# Reading a Strand-Pairing Interface, One Mutation at a Time

How does a small protein hold on to a strand whose side chains alternate between greasy and polar? The strand's backbone can pair with a strand from the binder, but its surface asks for two things at once: nonpolar bulk in some places, and polar or charged groups in others. A binder has to meet both demands without spoiling the pairing.

The target here is a bacterial TonB-dependent receptor domain-containing protein, and the binder is a 68-residue minibinder. Every structure and every verdict on binding below comes from computation, not from an experiment.

Target sequence: MLDERALLTASLFRIEKANSFEDKSTVASLGKPTLTQDGEQIHQGLELGLTGKVTDNLTLMGGATFMDLSIEKATNQALEGKKPINAATKMAKLFAEYNIPMIQGLTLTGGIYYTGKRYGNSSNTDIMPSYTLYDAGLRYKTKLGNYPTSFNLTAQNLTDKVYWIHSNGLGDPRSVAFSMKMEF

Starting binder sequence: GYTLEFNFRPYYDKDNPSYEASAKKIDEDGPVPVISIESEPLDDGLILFKFTFEDGSVFTTKILIPDL

The site centers on target strand residues 175 to 184. Nonpolar F178, M180, M182 and F184 alternate there with A177, S179, K181 and E183, and the loop residues D172, P173 and R174 lie just before them. In the starting model, the binder's first strand makes backbone H-bonds to target F178, M180, M182 and F184, through its own F8, F6, L4 and Y2. Binder Y2, L4, F6 and F8 add side-chain packing, as do F59 and I63 on the fifth strand. Binder R9 H-bonds to target S175, while T3 and E5 lie against target K181.

Each mutant below starts from the best design so far. Try answering each question before reading on.

## L4->D, F8->L, I63->A

I'm curious, and would appreciate your insight: does combining L4->D, F8->L and I63->A leave the target bound more firmly than the best design so far does?

Prediction: No, far less firmly. The best design so far stays as it is.

Before the change, binder L4 packs on target F184, while F8 and I63 both pack on target F178. The mutant has no reliable modelled placement, so its new contacts can't be read. One likely reason is that the trio puts a charge and smaller side chains where nonpolar bulk was. The three mutations arrive together, so none can be blamed alone.

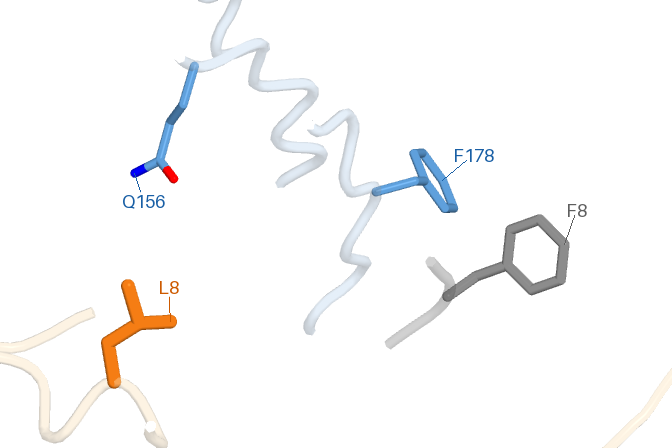
Binder mutation F8->L laid onto the earlier design's pose, near target Q156 and F178, with the old side chain gray, the new one orange and the target's residues blue. Throughout, dashed lines are the polar contacts of just the one model drawn; the text counts only contacts that most of the models share.

## N16->P

Rate N16->P: helps, hurts, or neutral?

Prediction: Neutral. The best design so far is kept.

Binder residue 16 sits in a loop and has no steady target contact, either as N or as P. The model does lose the packing of binder F8 on target F178, yet the predicted binding hardly moves. The likely reason for the small effect is simply that this side chain is away from the interface.

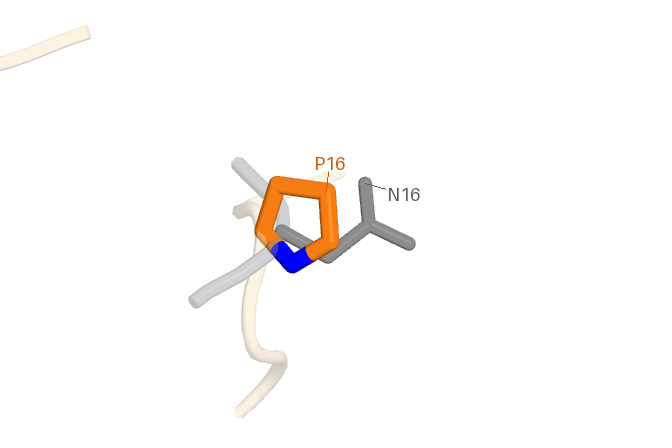
Binder mutation N16->P, with no target residue close enough to be drawn.

## N7->H

Hey, N7->H: good idea or bad idea for binding?

Prediction: Neither, really. Binding holds about steady, and N7 remains in the best design so far.

On the first strand, binder N7 only grazes target F178 and S179. H7 is just as marginal, adding a light touch on target A177, and nearby binder R9 now packs on A177 too. Both N and H are polar, which may be why the exchange costs little.

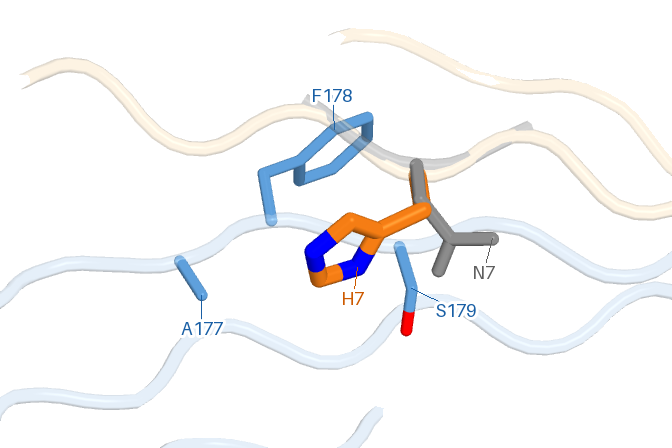
Binder mutation N7->H beside target A177, F178 and S179.

## L4->A, F8->I, I63->M

True or false: with L4->A, F8->I and I63->M together, the binder no longer binds the target as well as the best design so far?

Prediction: True, it binds far less well. The mutant is set aside.

These are the same three binder positions as in the first mutant, where L4 packs on target F184 and F8 and I63 pack on target F178. Again the model gives no dependable placement. This time every replacement is nonpolar, so added charge can't be the explanation. Lost size at position 4 and lost aromaticity at position 8 may both matter, but the trio doesn't separate them.

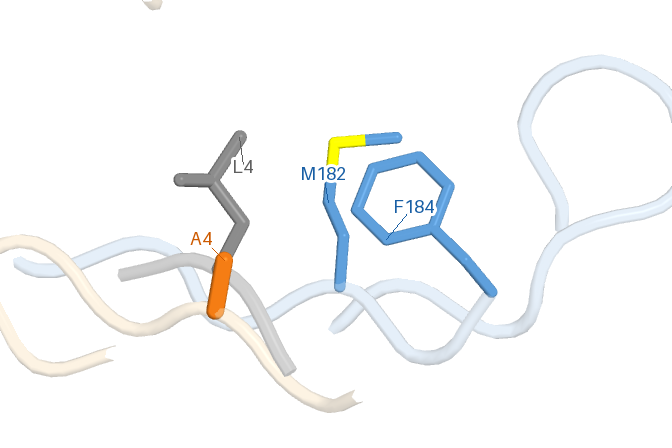
Binder mutation L4->A near target M182 and F184.

## E5->D, F8->W, R9->I

Can the E5->D, F8->W, R9->I variant out-bind the best design so far?

Prediction: No, it falls far short. Nothing is carried forward.

All three residues are on the binder's first strand. Beforehand, E5 packs on target K181, F8 pairs with and packs on target F178, and R9 H-bonds to target S175. Afterward, no trustworthy pose remains to compare. D5 keeps the negative charge and W8 keeps an aromatic ring, whereas I9 gives up a positive charge and its H-bonding ability. That last loss is a plausible contributor, though the larger W8 could equally be at fault.

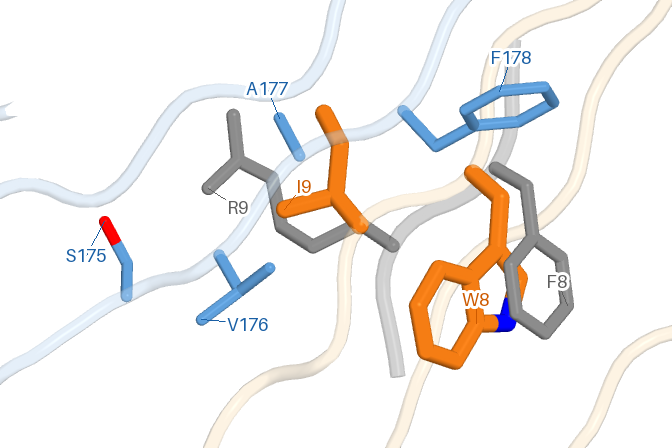
Binder mutations F8->W and R9->I near target S175, V176, A177 and F178.

## E5->Q

With E5->Q, is binding to the target tightened or loosened?

Prediction: Seemingly neither. E5 stays in the best design so far.

Binder E5 packs on target K181, and Q5 does the same. Elsewhere, binder L4 loses its packing on target F184. An attraction between negative E5 and positive K181 would be a natural guess, but removing the charge makes little predicted difference. The similar size of E and Q may be what preserves the contact.

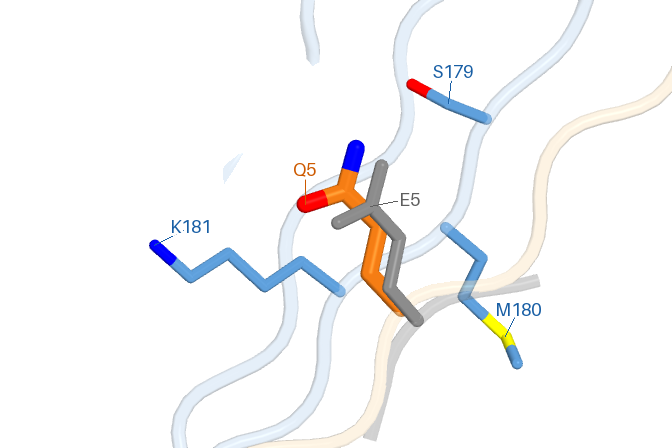
Binder mutation E5->Q beside target S179, M180 and K181.

## P31->E

I'm curious, and would appreciate your insight: does P31->E give a firmer hold on the target than the best design so far has?

Prediction: No, just about as firm. The best design so far doesn't change.

Position 31 lies in a binder loop, and neither P nor E makes a steady contact with the target. Even a new negative charge seems to matter little there, probably because it is remote from the target's side chains.

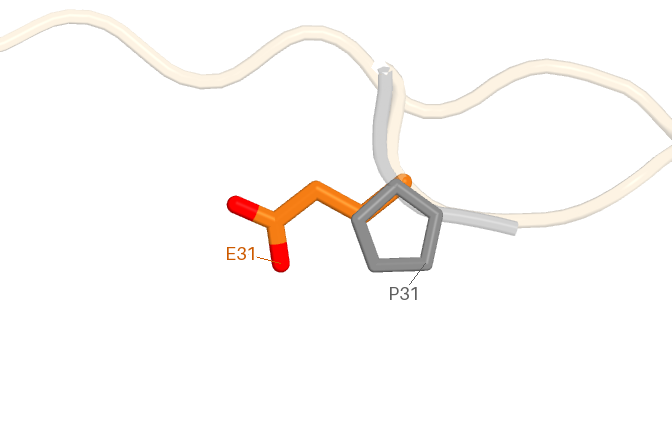
Binder mutation P31->E, with no target residue near enough to be drawn.

## T61->I

Rate T61->I: helps, hurts, or neutral?

Prediction: Helps. The gain is plain, and I61 is carried forward into the best design so far.

On the binder's fifth strand, T61 has no steady target contact. I61 just reaches target M180, while binder L4 loses its packing on target F184. Swapping a polar side chain for a nonpolar one near a methionine may account for the gain. Still, the new contact is slight, so the contacts explain the result only in part.

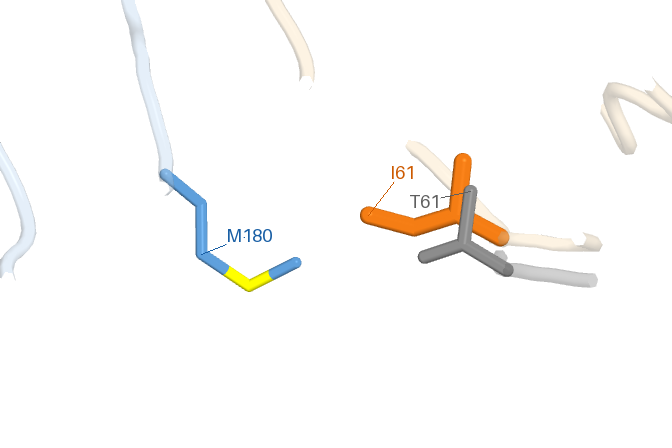
Binder mutation T61->I near target M180.

## I37->E

Hey, I37->E: good idea or bad idea for binding?

Prediction: Neither, really. Binding stays about level, and I37 is retained.

Binder residue 37, on the third strand, has no steady target contact before or after. Binder T3 gains packing on target K181, but this brings no clear predicted benefit. A nonpolar-to-charged switch is drastic chemistry, and its small effect fits a position off the interface.

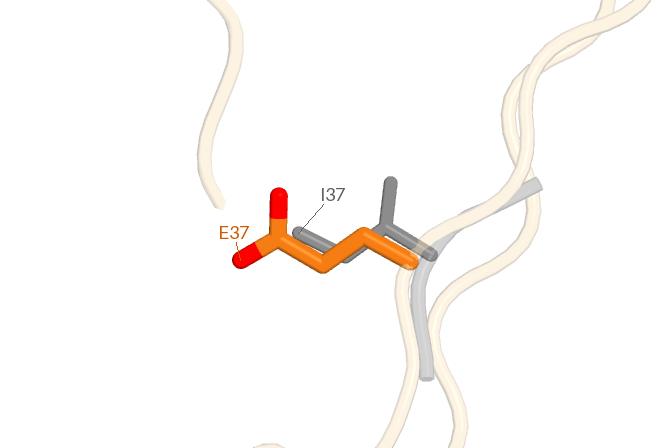
Binder mutation I37->E, with no target residue within drawing range.

## L46->E

True or false: with L46->E, the binder no longer binds the target as well as the best design so far?

Prediction: False; it binds about as well. The mutation is not adopted.

L46 is on the binder's fourth strand. Neither L nor E has a steady target contact there, so the side chain's polarity probably has little to act on across the interface.

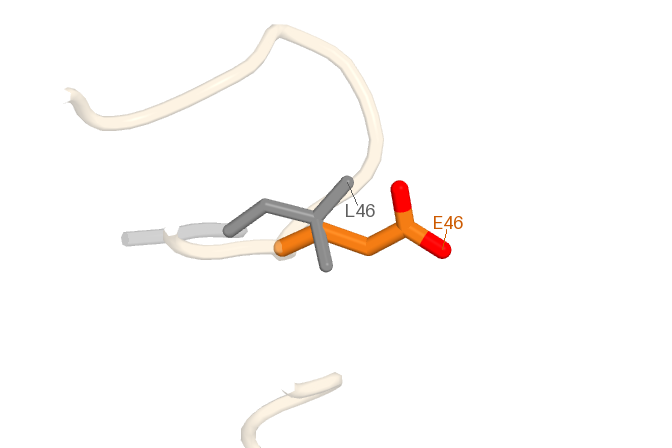
Binder mutation L46->E, with no target residue close enough to appear.

## F6->V, F8->V, R9->M

Can the F6->V, F8->V, R9->M variant out-bind the best design so far?

Prediction: No, it falls far short. The best design so far stands.

This time the model can be read. Binder V6 and V8 keep the backbone H-bonds to target M180 and F178, but V6 loses the packing that F6 had on target F178. M9 packs on target A177 in place of R9's H-bond to target S175. The backbone pairing survives, then, yet the predicted binding doesn't. Lost aromatic bulk and lost positive charge are both reasonable suspects, and the combination can't rank them.

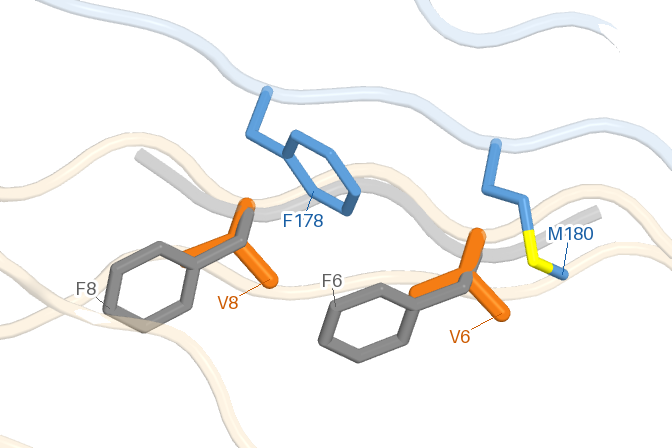
Binder mutations F6->V and F8->V beside target F178 and M180.

## L68->V

With L68->V, is binding to the target tightened or loosened?

Prediction: Neither, by the look of it. L68 stays.

L68 is the binder's last residue and packs on target V176. The smaller V68 has no steady contact, presumably because it is shorter. Losing this one contact at the chain's end costs little in the prediction.

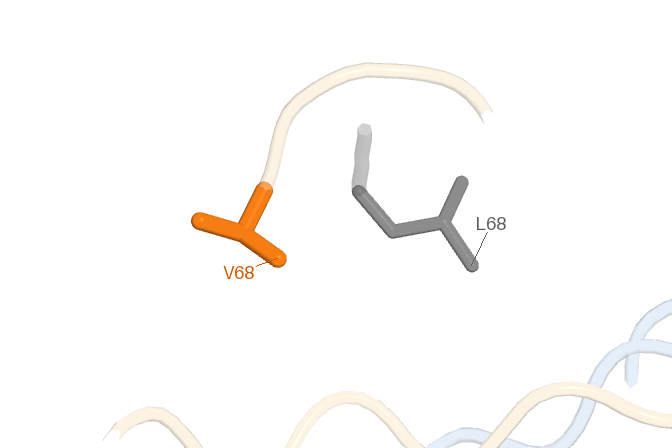
Binder mutation L68->V, with the old binder laid onto the new pose and no target residue close enough to be drawn.

## R9->K

I'm curious, and would appreciate your insight: is the target held more firmly with R9->K than by the best design so far?

Prediction: No, about as firmly. R9 is kept.

Binder R9 H-bonds to target S175. K9 loses that bond and only skims target S175 and V176, yet the predicted binding holds. Both side chains are positively charged, which may be what counts. The two earlier mutants that put a nonpolar residue here fare far worse, though each also changes other positions.

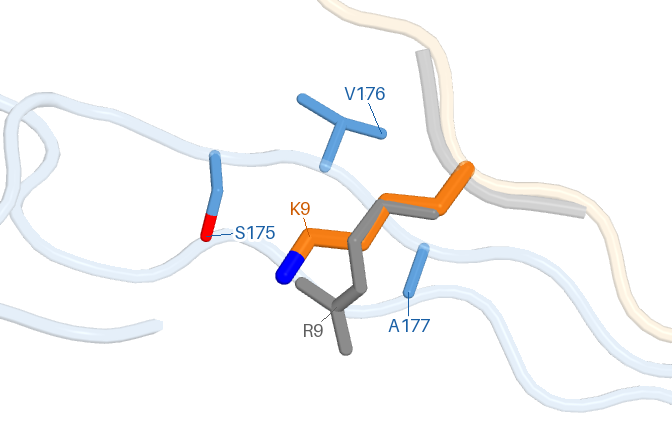
Binder mutation R9->K near target S175, V176 and A177.

## E5->I, P10->K, L68->F

Rate E5->I, P10->K and L68->F, made together: helps, hurts, or neutral?

Prediction: Helps, and by a large margin. All three mutations are carried forward into the best design so far.

Binder I5 still packs on target K181, as E5 did. P10 only brushes target V176, whereas K10 makes a backbone H-bond to it, extending the strand pairing. F68 loses L68's contact with V176. Around them, binder N7 gains an H-bond to target S179 and R9 gains one to target Q156, while T3 moves its packing from target E183 to K181. Proline's ring restricts backbone H-bonding, so replacing it likely helps, but this mutant alone can't divide the credit.

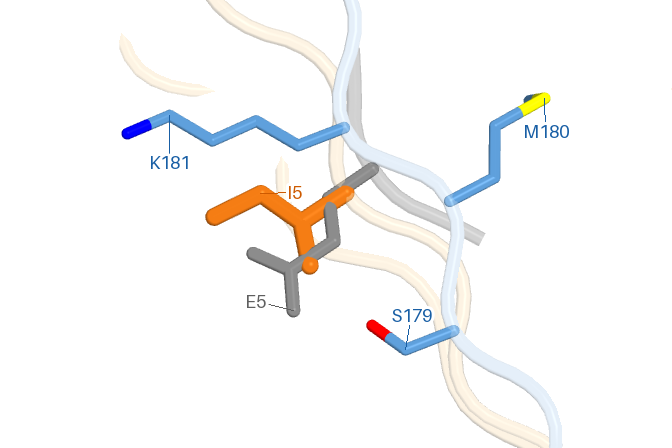
Binder mutation E5->I beside target S179, M180 and K181.

## D29->N, D43->E, G45->N

Hey, D29->N, D43->E and G45->N together: good idea or bad idea for binding?

Prediction: Neither, really. Binding is about unchanged, and the trio is dropped.

D29 and G45 are in binder loops and D43 is on the third strand. None has a steady target contact before or after. Their distance from the target is the likely reason that these changes in charge and size barely register.

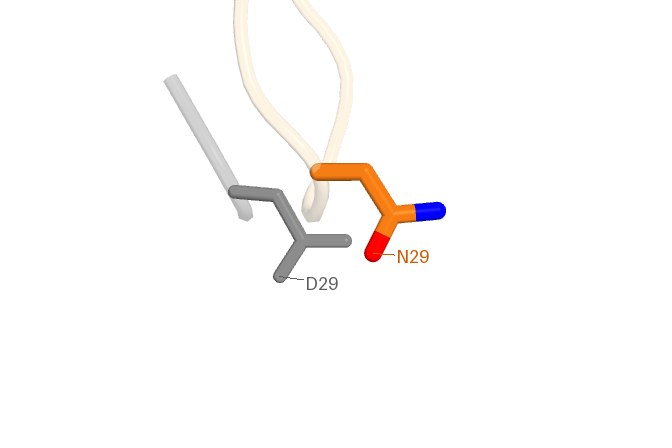
Binder mutation D29->N, with no target residue near enough to be shown.

## F68->L

True or false: with F68->L, the binder no longer binds the target as well as the best design so far?

Prediction: False; it binds about as well. F68 remains.

This returns the binder's last residue to its starting identity. F68 has no steady target contact, and L68 only grazes target R174 and V176. Since undoing L68->F costs little, the large gain of the earlier trio probably owes more to E5->I, P10->K or the two together.

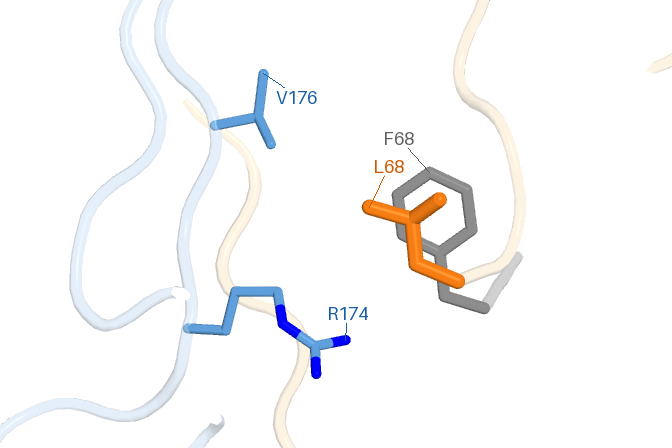
Binder mutation F68->L near target R174 and V176.

## The best design overall

The overall best design carries E5->I, P10->K, T61->I and L68->F, and it is predicted to bind far better than the start.

Final binder sequence: GYTLIFNFRKYYDKDNPSYEASAKKIDEDGPVPVISIESEPLDDGLILFKFTFEDGSVFTIKILIPDF

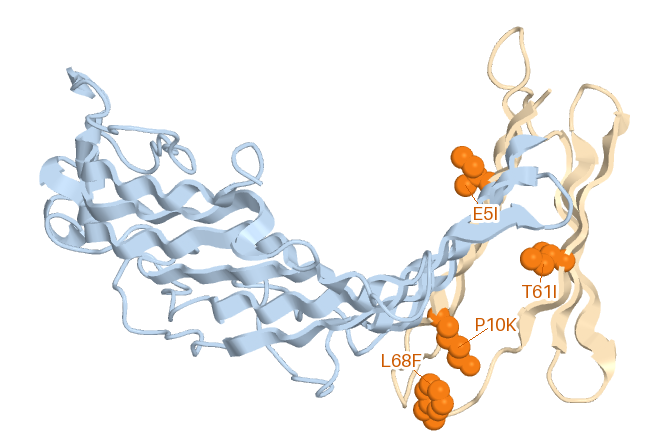
The whole final complex, with the target pale blue, the binder pale orange, and the side chains that differ from the start, at positions 5, 10, 61 and 68, as orange spheres.

## What this target wants from a binder

The predictions favor a first strand that pairs with the target from F184 back to V176. In the final model, binder Y2, L4, F6, F8 and K10 make backbone H-bonds along that stretch, and Y12 adds one to target R174. Pairing alone seems insufficient, because the mutant with V6 and V8 keeps its backbone H-bonds and is still predicted to bind far worse.

Side chains matter too. Binder F6, F59 and I63 suit the nonpolar surface of target F178 and M180, and Y2 suits F184. Keeping L4, F8 and I63 as they are looks prudent: every mutant that changes position 8 fares far worse, but always alongside other changes, so no single residue is proven essential. At position 61, nonpolar I is favored over T.

Position 9 appears to want a positive charge. K is tolerated in place of R, while I and M appear only in failing combinations. Position 5 accepts E or Q about equally, and I belongs to the strongest combination. At position 10, K is a better bet than P, with the same caution about shared credit. Position 7 tolerates N or H, and position 68 tolerates L, V or F.

What to avoid, then, is trimming or swapping several first-strand side chains at once, especially the aromatic ones and R9. Changes at binder positions 16, 29, 31, 37, 43, 45 and 46, away from the target, are predicted to do little for binding either way.